# Recognition Around a Helix-Capping Serine: A Minibinder Against an Anti-Sigma Factor Antagonist

The most distinctive feature of this site is a serine at the start of a helix, with an aspartate just before it in the preceding loop. In well-studied members of the family, this serine is the one phosphorylated by the partner anti-sigma factor. The target is an anti-sigma factor antagonist, and the sequence used may be one domain of it. The binder is a 63-residue minibinder.

Target sequence: MDLSVSSTEQGAVTVVHVAGEIDVYTAPLLREVLDKQVAAGRTSLVVDLEKVTFMDSTGLGVLVGRLKLVRGQNGALRIVSAQERILKVFKITGLDKVFHIYPTVDEAVEASDSNSV

Starting binder sequence: PSPEARRDVRIFLRLRRAFLRDIREATESGDTRYSGALTRSLRGATILFIEDQERYAAEEAAQ

Backbone model:
């Protein structure tokens, strides 16, 4: 299993750090971690994909499903990636127009702060 | 249908296209275990999409 997922809290925002490959075999771990944050009442999420080396449609499916979940609870899910290979996955599917994507965690957290007031 | 329901359709159709592309690529490369796993994942996503659309329709009817 080539995926690690961890989380840190920065004020009201939870940053979920993902490293490795997201595919049919590893996407359930990502879903589980995100679901645990939401179950704990943490619905302002930043998913950090800076160390993700591969992502297929299963990974997109997890992200879309969790976006829908947090929107239903007045939350947000923001994406961090600057890797062209990963950004292309979003662009090819048109999901770059669905997600707010930022090049750095700091920028994603900053955007969360301006929207939370 | 509601704006939320229409947006959800657009999101699902884009996701479905990504699944079908990945399934085609896995099939063409001969990775039948991976293409089978992707197919099961798409089936699950489709079921969840249908349930979501039924919920949106029920919410519209209650208004």
């Amino acid at each position: 299993m080539d995926l690690s997922v961890s989380s840190t809290e920065q004020g009201a925002v939870t940053v979920v750090h993902v490293a490795g490959e997201i595919d049919v075999y590893t996407a359930p771990l990502l879903r589980e971690v995100l679901d645990k944050q939401v179950a704990a009442g943490r619905t302002s999420l930043v998913v950090d994909l800076e160390k993700v080396t591969f992502m297929d449609s299963t990974g997109l499916g997890v992200l879309v499903g969790r976006l829908k979940l947090v929107r239903g609870q007045n939350g947000a899910l923001r994406i961090v990636s600057a890797q062209e290979r990963i950004l292309k996955v979003f662009k090819i599917t048109g999901l770059d127009k669905v997600f707010h994507i930022y090049p750095t965690v700091d920028e994603a957290v900053e955007a969360s702060d301006s929207n939370s007031v | 249908p509601s704006p939320e329901a229409r947006r959800d359709v657009r999101i699902f159709l884009r996701l479905r296209r990504a699944f079908l592309r990945d399934i085609r690529e896995a099939t063409e490369s001969g990775d039948t275990r991976y293409s089978g796993a992707l197919t099961r994942s798409l089936r699950g996503a489709t079921i969840l999409f249908i349930e979501d659309q039924e919920r949106y329709a029920a919410e519209e009817a209650a208004q």

The serine is S57 of the target and the aspartate is D56. Around them lie a greasy helical surface (L60, G61, V64, L95, V98), a basic patch (K68, R71), a small turn (T93, G94) and a loop carrying D23, V24 and Y25.

Nothing here was measured in a laboratory: structures were computed, and each effect was called from how a structure prediction model scored the interface.

In the starting model, helix 1 of the binder supplied most of the contacts. Binder I11 lay against target V64 and V98, L15 against L60 and G61, and F19 against S57 and T58, while R14 covered T93 and G94. Binder D22 hydrogen-bonded to S57, although its negative charge also sat close to that of D56. Near the other end of the helix, D8 formed a salt bridge with K68, and R7 sat close to the like-charged R71. From helix 2, Y34 covered D23, V24 and Y25 and hydrogen-bonded to D56, A37 touched V24, and D52 formed a second salt bridge with K68.

Each candidate below was built on the best design so far, called the reference, and compared with it.

## E4->R

In our computational screen, E4->R was predicted to weaken binding. Residue 4 sits near the start of binder helix 1, and the glutamate there had no steady contact with the target. The mutation replaced a negative side chain with a positive one. The model did not settle on a trustworthy placement for this candidate, so its new contacts cannot be read. With no contact lost at this position, the interface does not explain the decline. The reference kept E4.

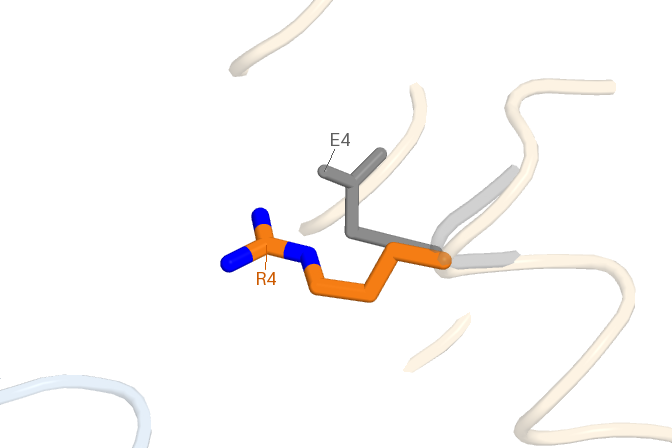
Close-up of E4->R laid onto the reference's pose, with the old side chain in gray and the new one in orange; no target residue, which would be blue, is close enough to be drawn. The close-ups each come from a single predicted structure, whose polar contacts are dashed; the text counts only contacts that most of the models share.

## T27->V

The predicted verdict on T27->V was reduced binding. This position lies toward the far end of helix 1, where the threonine made no steady contact with the target. Valine is similar in size but lacks the hydroxyl group, so the mutation mainly removed polarity. Once again the computed complex was too uncertain to interpret, and the contacts offer no explanation. T27 stayed in the reference.

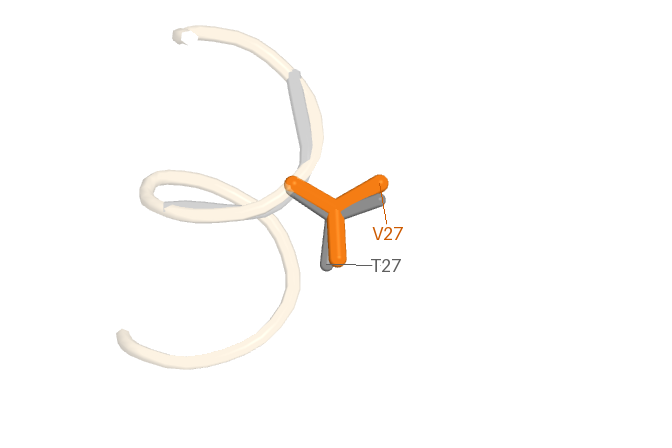
Close-up of T27->V laid onto the reference's pose, with no target residue close enough to be drawn.

## F19->L

Swap in F19->L and the binder was predicted to end up weaker. Binder F19, in helix 1, lay directly over target S57 and T58, at the heart of the site. Leucine is also hydrophobic, but it has no aromatic ring and offers less surface. That loss of surface may be why the candidate fell behind, though the model gave no dependable position for L19 from which to check. The reference retained phenylalanine.

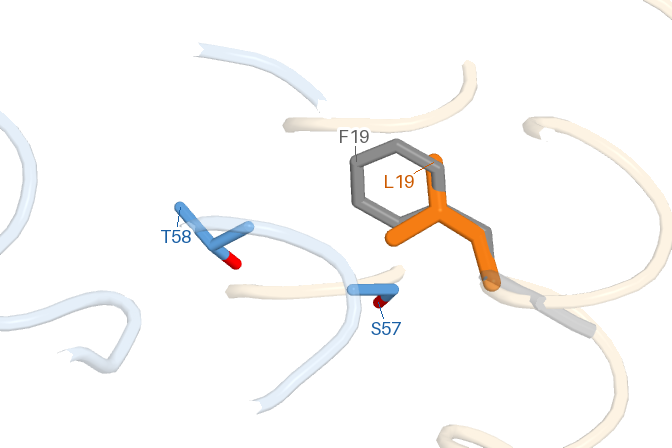
Close-up of F19->L laid onto the reference's pose, with target residues S57 and T58.

## R21->N

The predicted binding outlook for R21->N was negative. Binder R21, in helix 1, made only a glancing contact with target I92, at the edge of the site. Asparagine is shorter and uncharged, so it probably could not keep even that light touch. So small a contact seems a thin explanation for the decline, however, and the candidate's own pose was not reliable enough to add to it. R21 was kept.

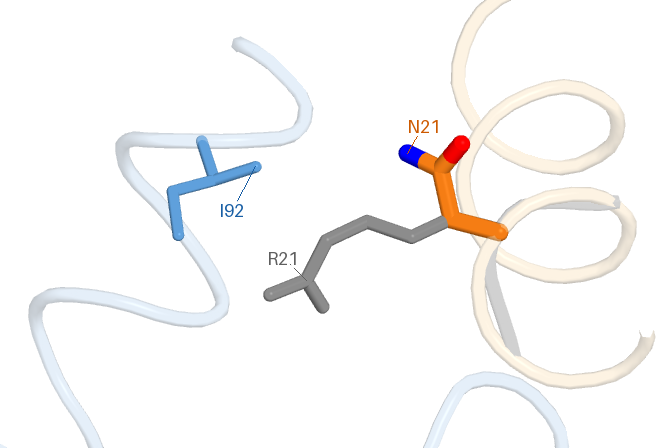
Close-up of R21->N laid onto the reference's pose, with target residue I92.

## I11->D

When I11->D was applied, contact with the target was expected to weaken. Binder I11, in helix 1, rested against target V64 and V98, two hydrophobic side chains. Aspartate is smaller and negatively charged. The likely reason for the decline is that a charged group is a poor partner for a greasy surface. The model could not place the altered binder with confidence, so any substitute contacts remain unknown. The reference kept isoleucine.

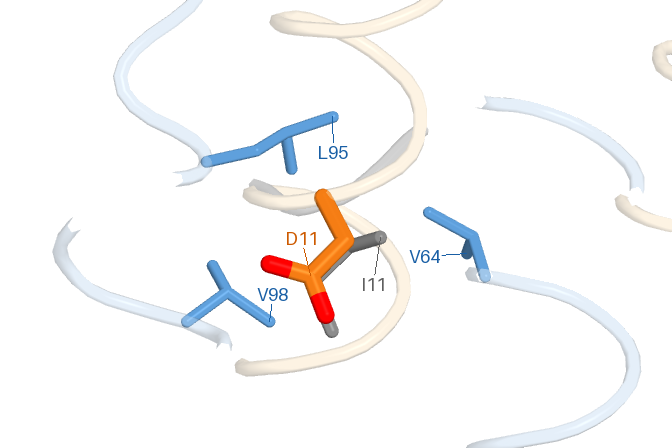
Close-up of I11->D laid onto the reference's pose, with target residues V64, L95 and V98.

## R14->A

In our computational screen, R14->A was predicted to weaken binding. Binder R14, in helix 1, lay along target T93 and G94, using the length of its side chain to cover the turn. Alanine keeps only a single methyl group. It was probably too short to cover the same surface, although no firm pose emerged to confirm this. R14 remained in the reference.

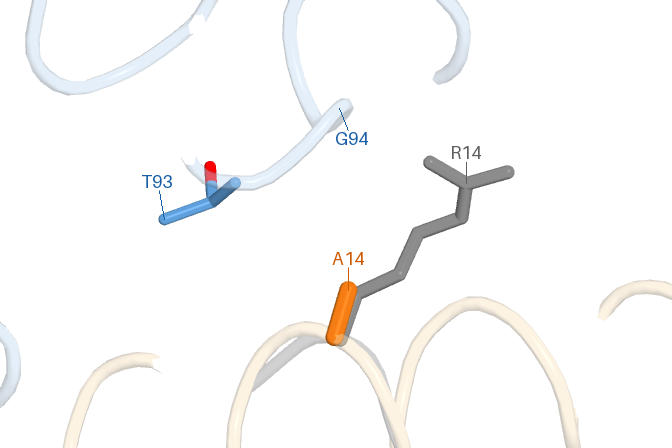
Close-up of R14->A laid onto the reference's pose, with target residues T93 and G94.

## V9->L, R14->L, F19->T and G44->D

The predicted verdict on V9->L, R14->L, F19->T and G44->D, made together, was improved binding. Three of these positions are in helix 1, and G44 is in helix 2. Residues 9 and 44 had no steady target contact before or after the change.

The visible differences were at the other two. R14 had covered T93 and G94, whereas L14 lay against L95, a match of one hydrophobic side chain with another. F19 had covered S57 and T58, whereas T19 kept only a hydrogen bond to S57. Binder D8, itself unchanged, now lay against K68 as well. The pairing of L14 with L95 is a plausible source of the gain, but four mutations arrived at once and this candidate cannot divide the credit. All four were carried into the new reference.

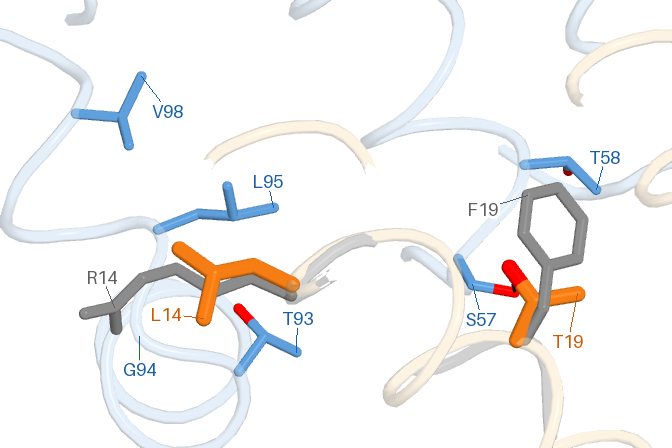
Close-up of R14->L and F19->T, with target residues S57, T58, T93, G94, L95 and V98.

## R33->M

Swap in R33->M and the binder was predicted to end up much weaker. Binder R33 is in helix 2, where it only grazed target Y25. Methionine is also a long side chain, but it is uncharged and far less polar. Losing that polar character may have hurt, yet the slight contact in the reference hardly accounts for so large a drop. The candidate's pose was too doubtful to say more. The reference kept R33.

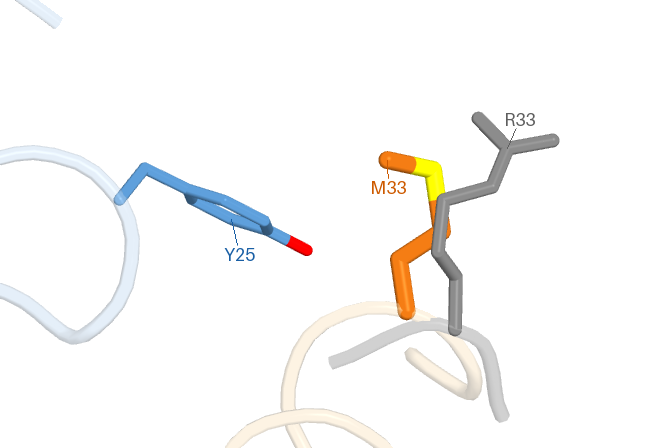
Close-up of R33->M laid onto the reference's pose, with target residue Y25.

## Y34->R

The predicted binding outlook for Y34->R was positive. Binder Y34, in helix 2, had touched target V24 and Y25 and hydrogen-bonded to D56. In the new model, R34 formed a salt bridge with D56, and the contacts with V24 and Y25 were no longer seen. The exchange gave up aromatic surface for a positive charge facing a negative one. That charge pairing is the likely reason for the gain, since this was the only mutation made. R34 joined the reference.

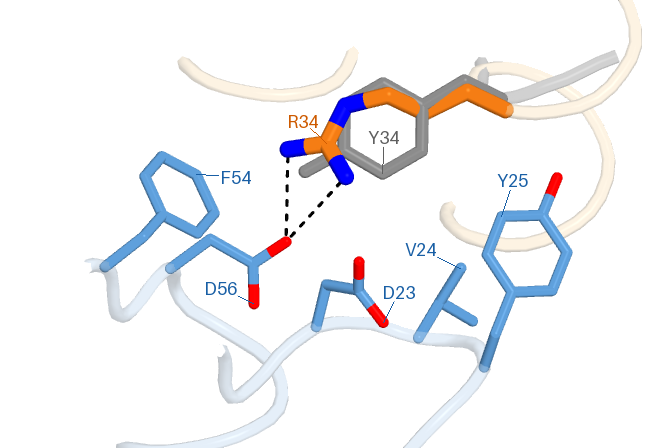
Close-up of Y34->R, with target residues D23, V24, Y25, F54 and D56.

## L15->F

When L15->F was applied, contact with the target was expected to weaken severely. Binder L15, in the middle of helix 1, lay against target L60 and G61. F15 still touched G61 but lost L60. Both side chains are hydrophobic, so greasiness alone was not enough. The bulkier ring probably suited this spot less well than the leucine did. L15 stayed in place.

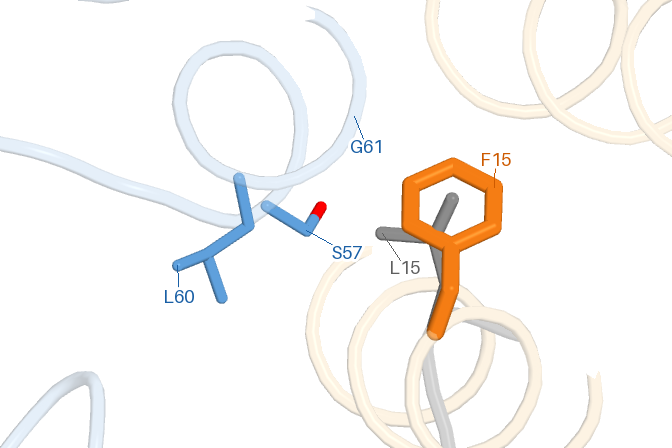
Close-up of L15->F, with target residues S57, L60 and G61.

## A37->W

In our computational screen, A37->W was predicted to weaken binding by a large margin. Binder A37, in helix 2, made a small contact with target V24. Tryptophan, the largest of the standard side chains, touched the same residue and gained no other steady partner. The listed contacts therefore do not explain the drop. The great increase in size is the obvious suspect, as there may be little room between helix 2 and the loop. Alanine was retained.

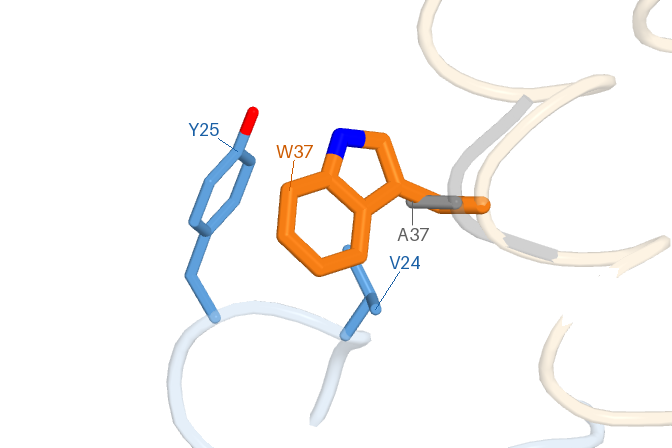
Close-up of A37->W, with target residues V24 and Y25.

## A5->E, I11->L, D52->E and A57->D

The predicted verdict on A5->E, I11->L, D52->E and A57->D, made together, was reduced binding. Residues 5 and 57 made no steady contact with the target in either design. E52 preserved the salt bridge to K68 that D52 had made. L11 still covered V64 and V98 and added K68, while the unchanged L15 gained V64.

Against these gains, binder L14 lost its contact with target L95. That loss may have contributed, but the contacts on the whole do not settle the matter, and no single mutation can be blamed. None of the four entered the reference.

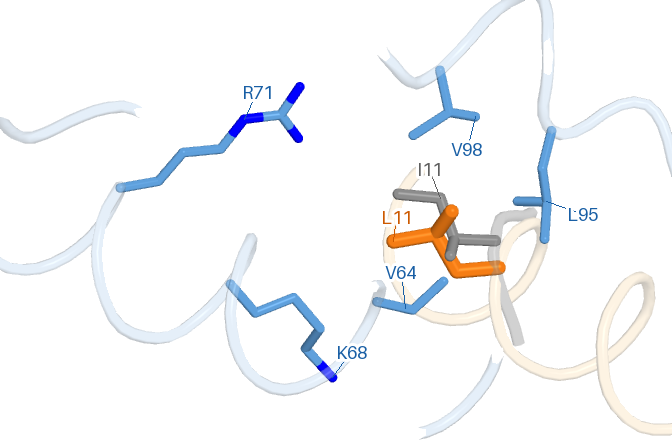
Close-up of I11->L, with target residues V64, K68, R71, L95 and V98.

## T19->F

Swap in T19->F and the binder was predicted to end up stronger. The mutation returned position 19 to its starting residue, now alongside the changes accepted since. T19 had come to touch S57 only lightly, whereas F19 covered both S57 and T58. The likely reason is the larger hydrophobic surface of the ring. The comparison also showed that, in this setting, threonine was not the better choice at position 19. F19 was carried forward.

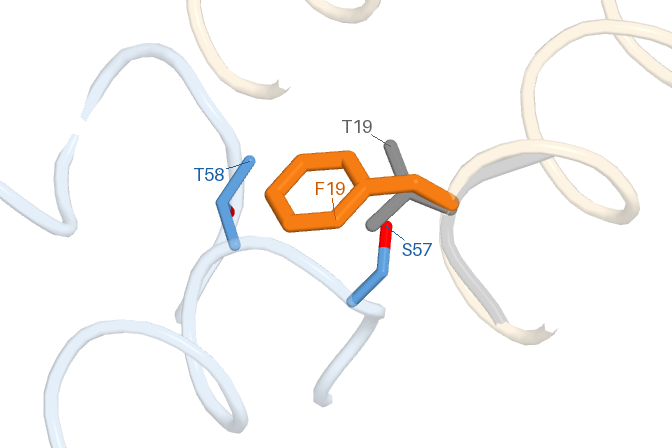
Close-up of T19->F, with target residues S57 and T58.

## R33->Q

The predicted binding outlook for R33->Q was roughly neutral. In the current reference, binder R33 lay more fully against target Y25 than it had earlier. Q33 only brushed that tyrosine, yet the candidate scored about the same. Glutamine is uncharged but still polar, which suggests that a positive charge is not essential here. With no clear advantage to the change, the reference kept arginine.

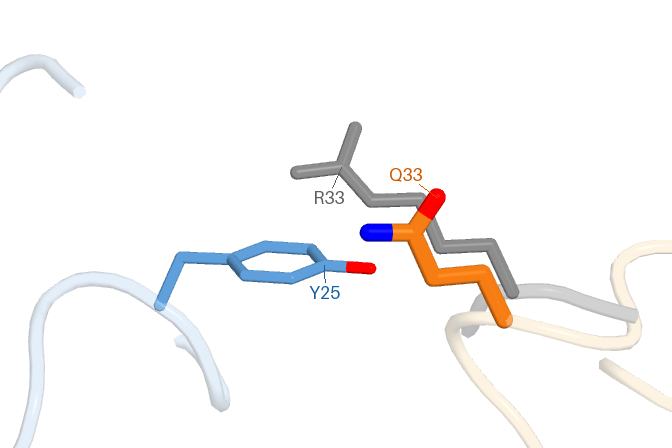
Close-up of R33->Q, with target residue Y25.

## A45->E

When A45->E was applied, contact with the target was expected to strengthen. Binder A45, in helix 2, had made no steady contact. The longer, negatively charged glutamate just reached target G61. Glycine has no side chain with which to pair, so this faint touch explains little of the gain, and its cause remains open. E45 became part of the reference.

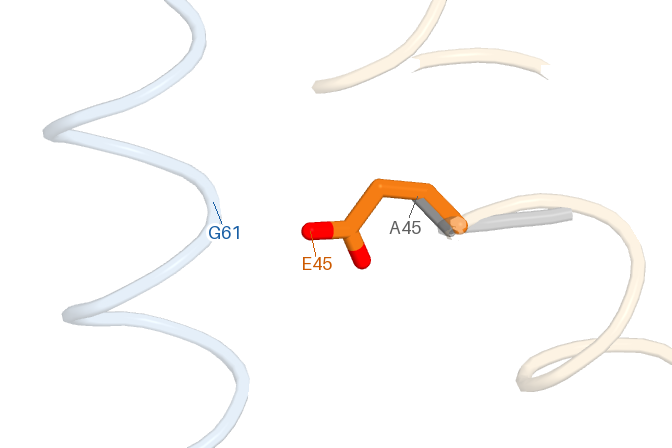
Close-up of A45->E, with target residue G61.

## A18->N

In our computational screen, A18->N was predicted to weaken binding by a large margin. Binder A18, in helix 1, lay against target T93. N18 kept that contact and added hydrogen bonds to S57 from both its side chain and its backbone, and the backbone of F19 formed one as well. Meanwhile, L14 lost its contact with L95.

On paper the candidate gained more than it lost, so the contacts do not fully explain its fall. The larger, polar side chain may simply suit this position poorly. A18 was kept.

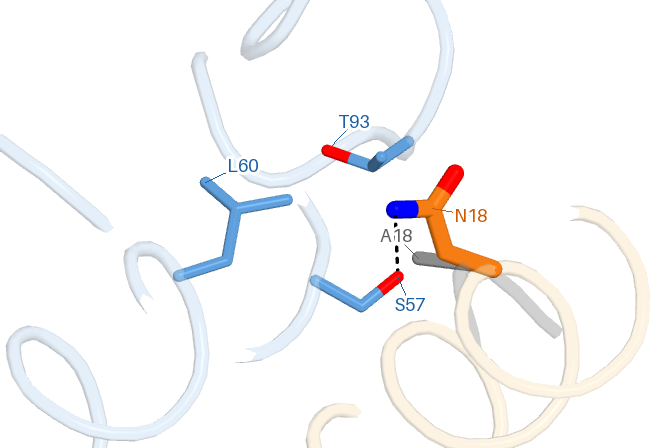
Close-up of A18->N, with target residues S57, L60 and T93.

## R40->D

The predicted verdict on R40->D was essentially unchanged binding. Residue 40 is in helix 2 and made no steady contact with the target as either arginine or aspartate. Even a reversal of charge mattered little, which fits a side chain that takes no direct part in the interface. The reference kept R40.

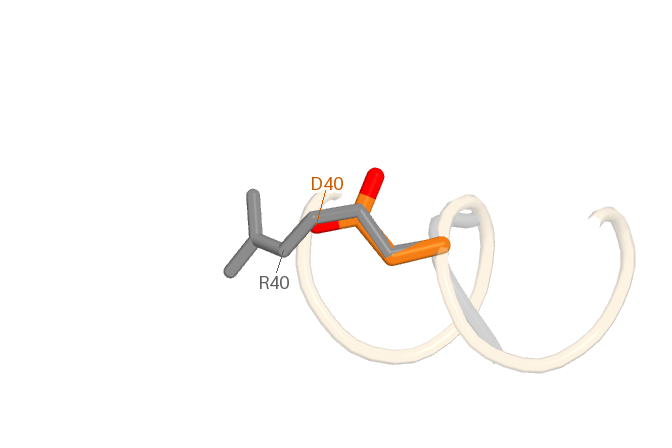
Close-up of R40->D, with no target residue close enough to be drawn.

## The Best Design

The best design was the reference that emerged from A45->E. It differed from the starting binder by V9->L, R14->L, Y34->R, G44->D and A45->E, with F19 back in its original form. It was predicted to be far better than the start, with a confidently modelled interface.

Best binder sequence: PSPEARRDLRIFLLLRRAFLRDIREATESGDTRRSGALTRSLRDETILFIEDQERYAAEEAAQ

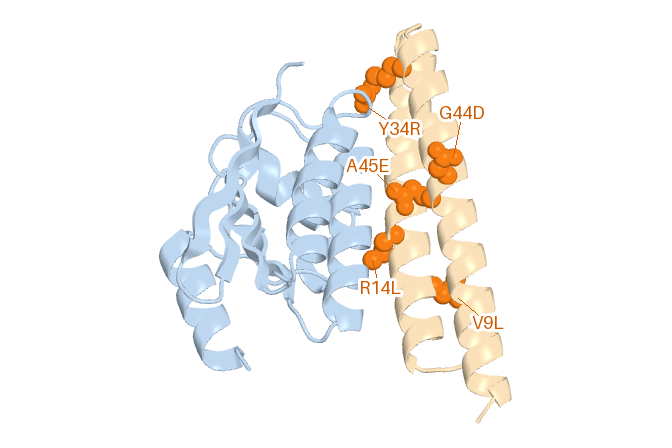
The whole complex, with the target in pale blue, the binder in pale orange and the side chains that differ from the start as orange spheres.

## What This Target Wants From a Binder

The predictions favored a hydrophobic stripe along helix 1. Position 11 called for an aliphatic side chain: aspartate did worse, while leucine kept the contacts but was tested only within a losing group. Position 15 favored leucine over phenylalanine, so shape counted as well as greasiness. Position 19, over S57 and T58, favored phenylalanine over leucine, and over threonine in a later background. At position 14, alanine did worse than arginine. Leucine there reached L95 and belonged to a winning group, so it looks promising, though its own share was never isolated.

Charge seemed to work best where it met its opposite. Arginine at position 34 faced D56 and was predicted to beat tyrosine. Acidic residues at positions 8 and 52 paired with K68, and D22 hydrogen-bonded to S57. D8 and D22 were never varied, and D52 was changed only within a group, so their value is inferred from contacts alone. R7, close to R71, was also untested and might repay attention.

Small residues were favored where the helices ran close to the target. Tryptophan at position 37 and asparagine at position 18 were both predicted to be costly, even though they kept the contacts of the alanines they replaced. Position 33 tolerated arginine or glutamine but not methionine, which points to a polar side chain beside Y25.

Distance from the target was no guarantee of neutrality. Changes at positions 4 and 27 were predicted to hurt without any contact to explain it, while one at position 40 made little difference. The predictions therefore favor keeping the greasy stripe, answering D56 and K68 with opposite charge, and avoiding bulk at the alanines and charge against the valines. They also suggest that an added hydrogen bond, even to S57, is not in itself evidence of a better binder.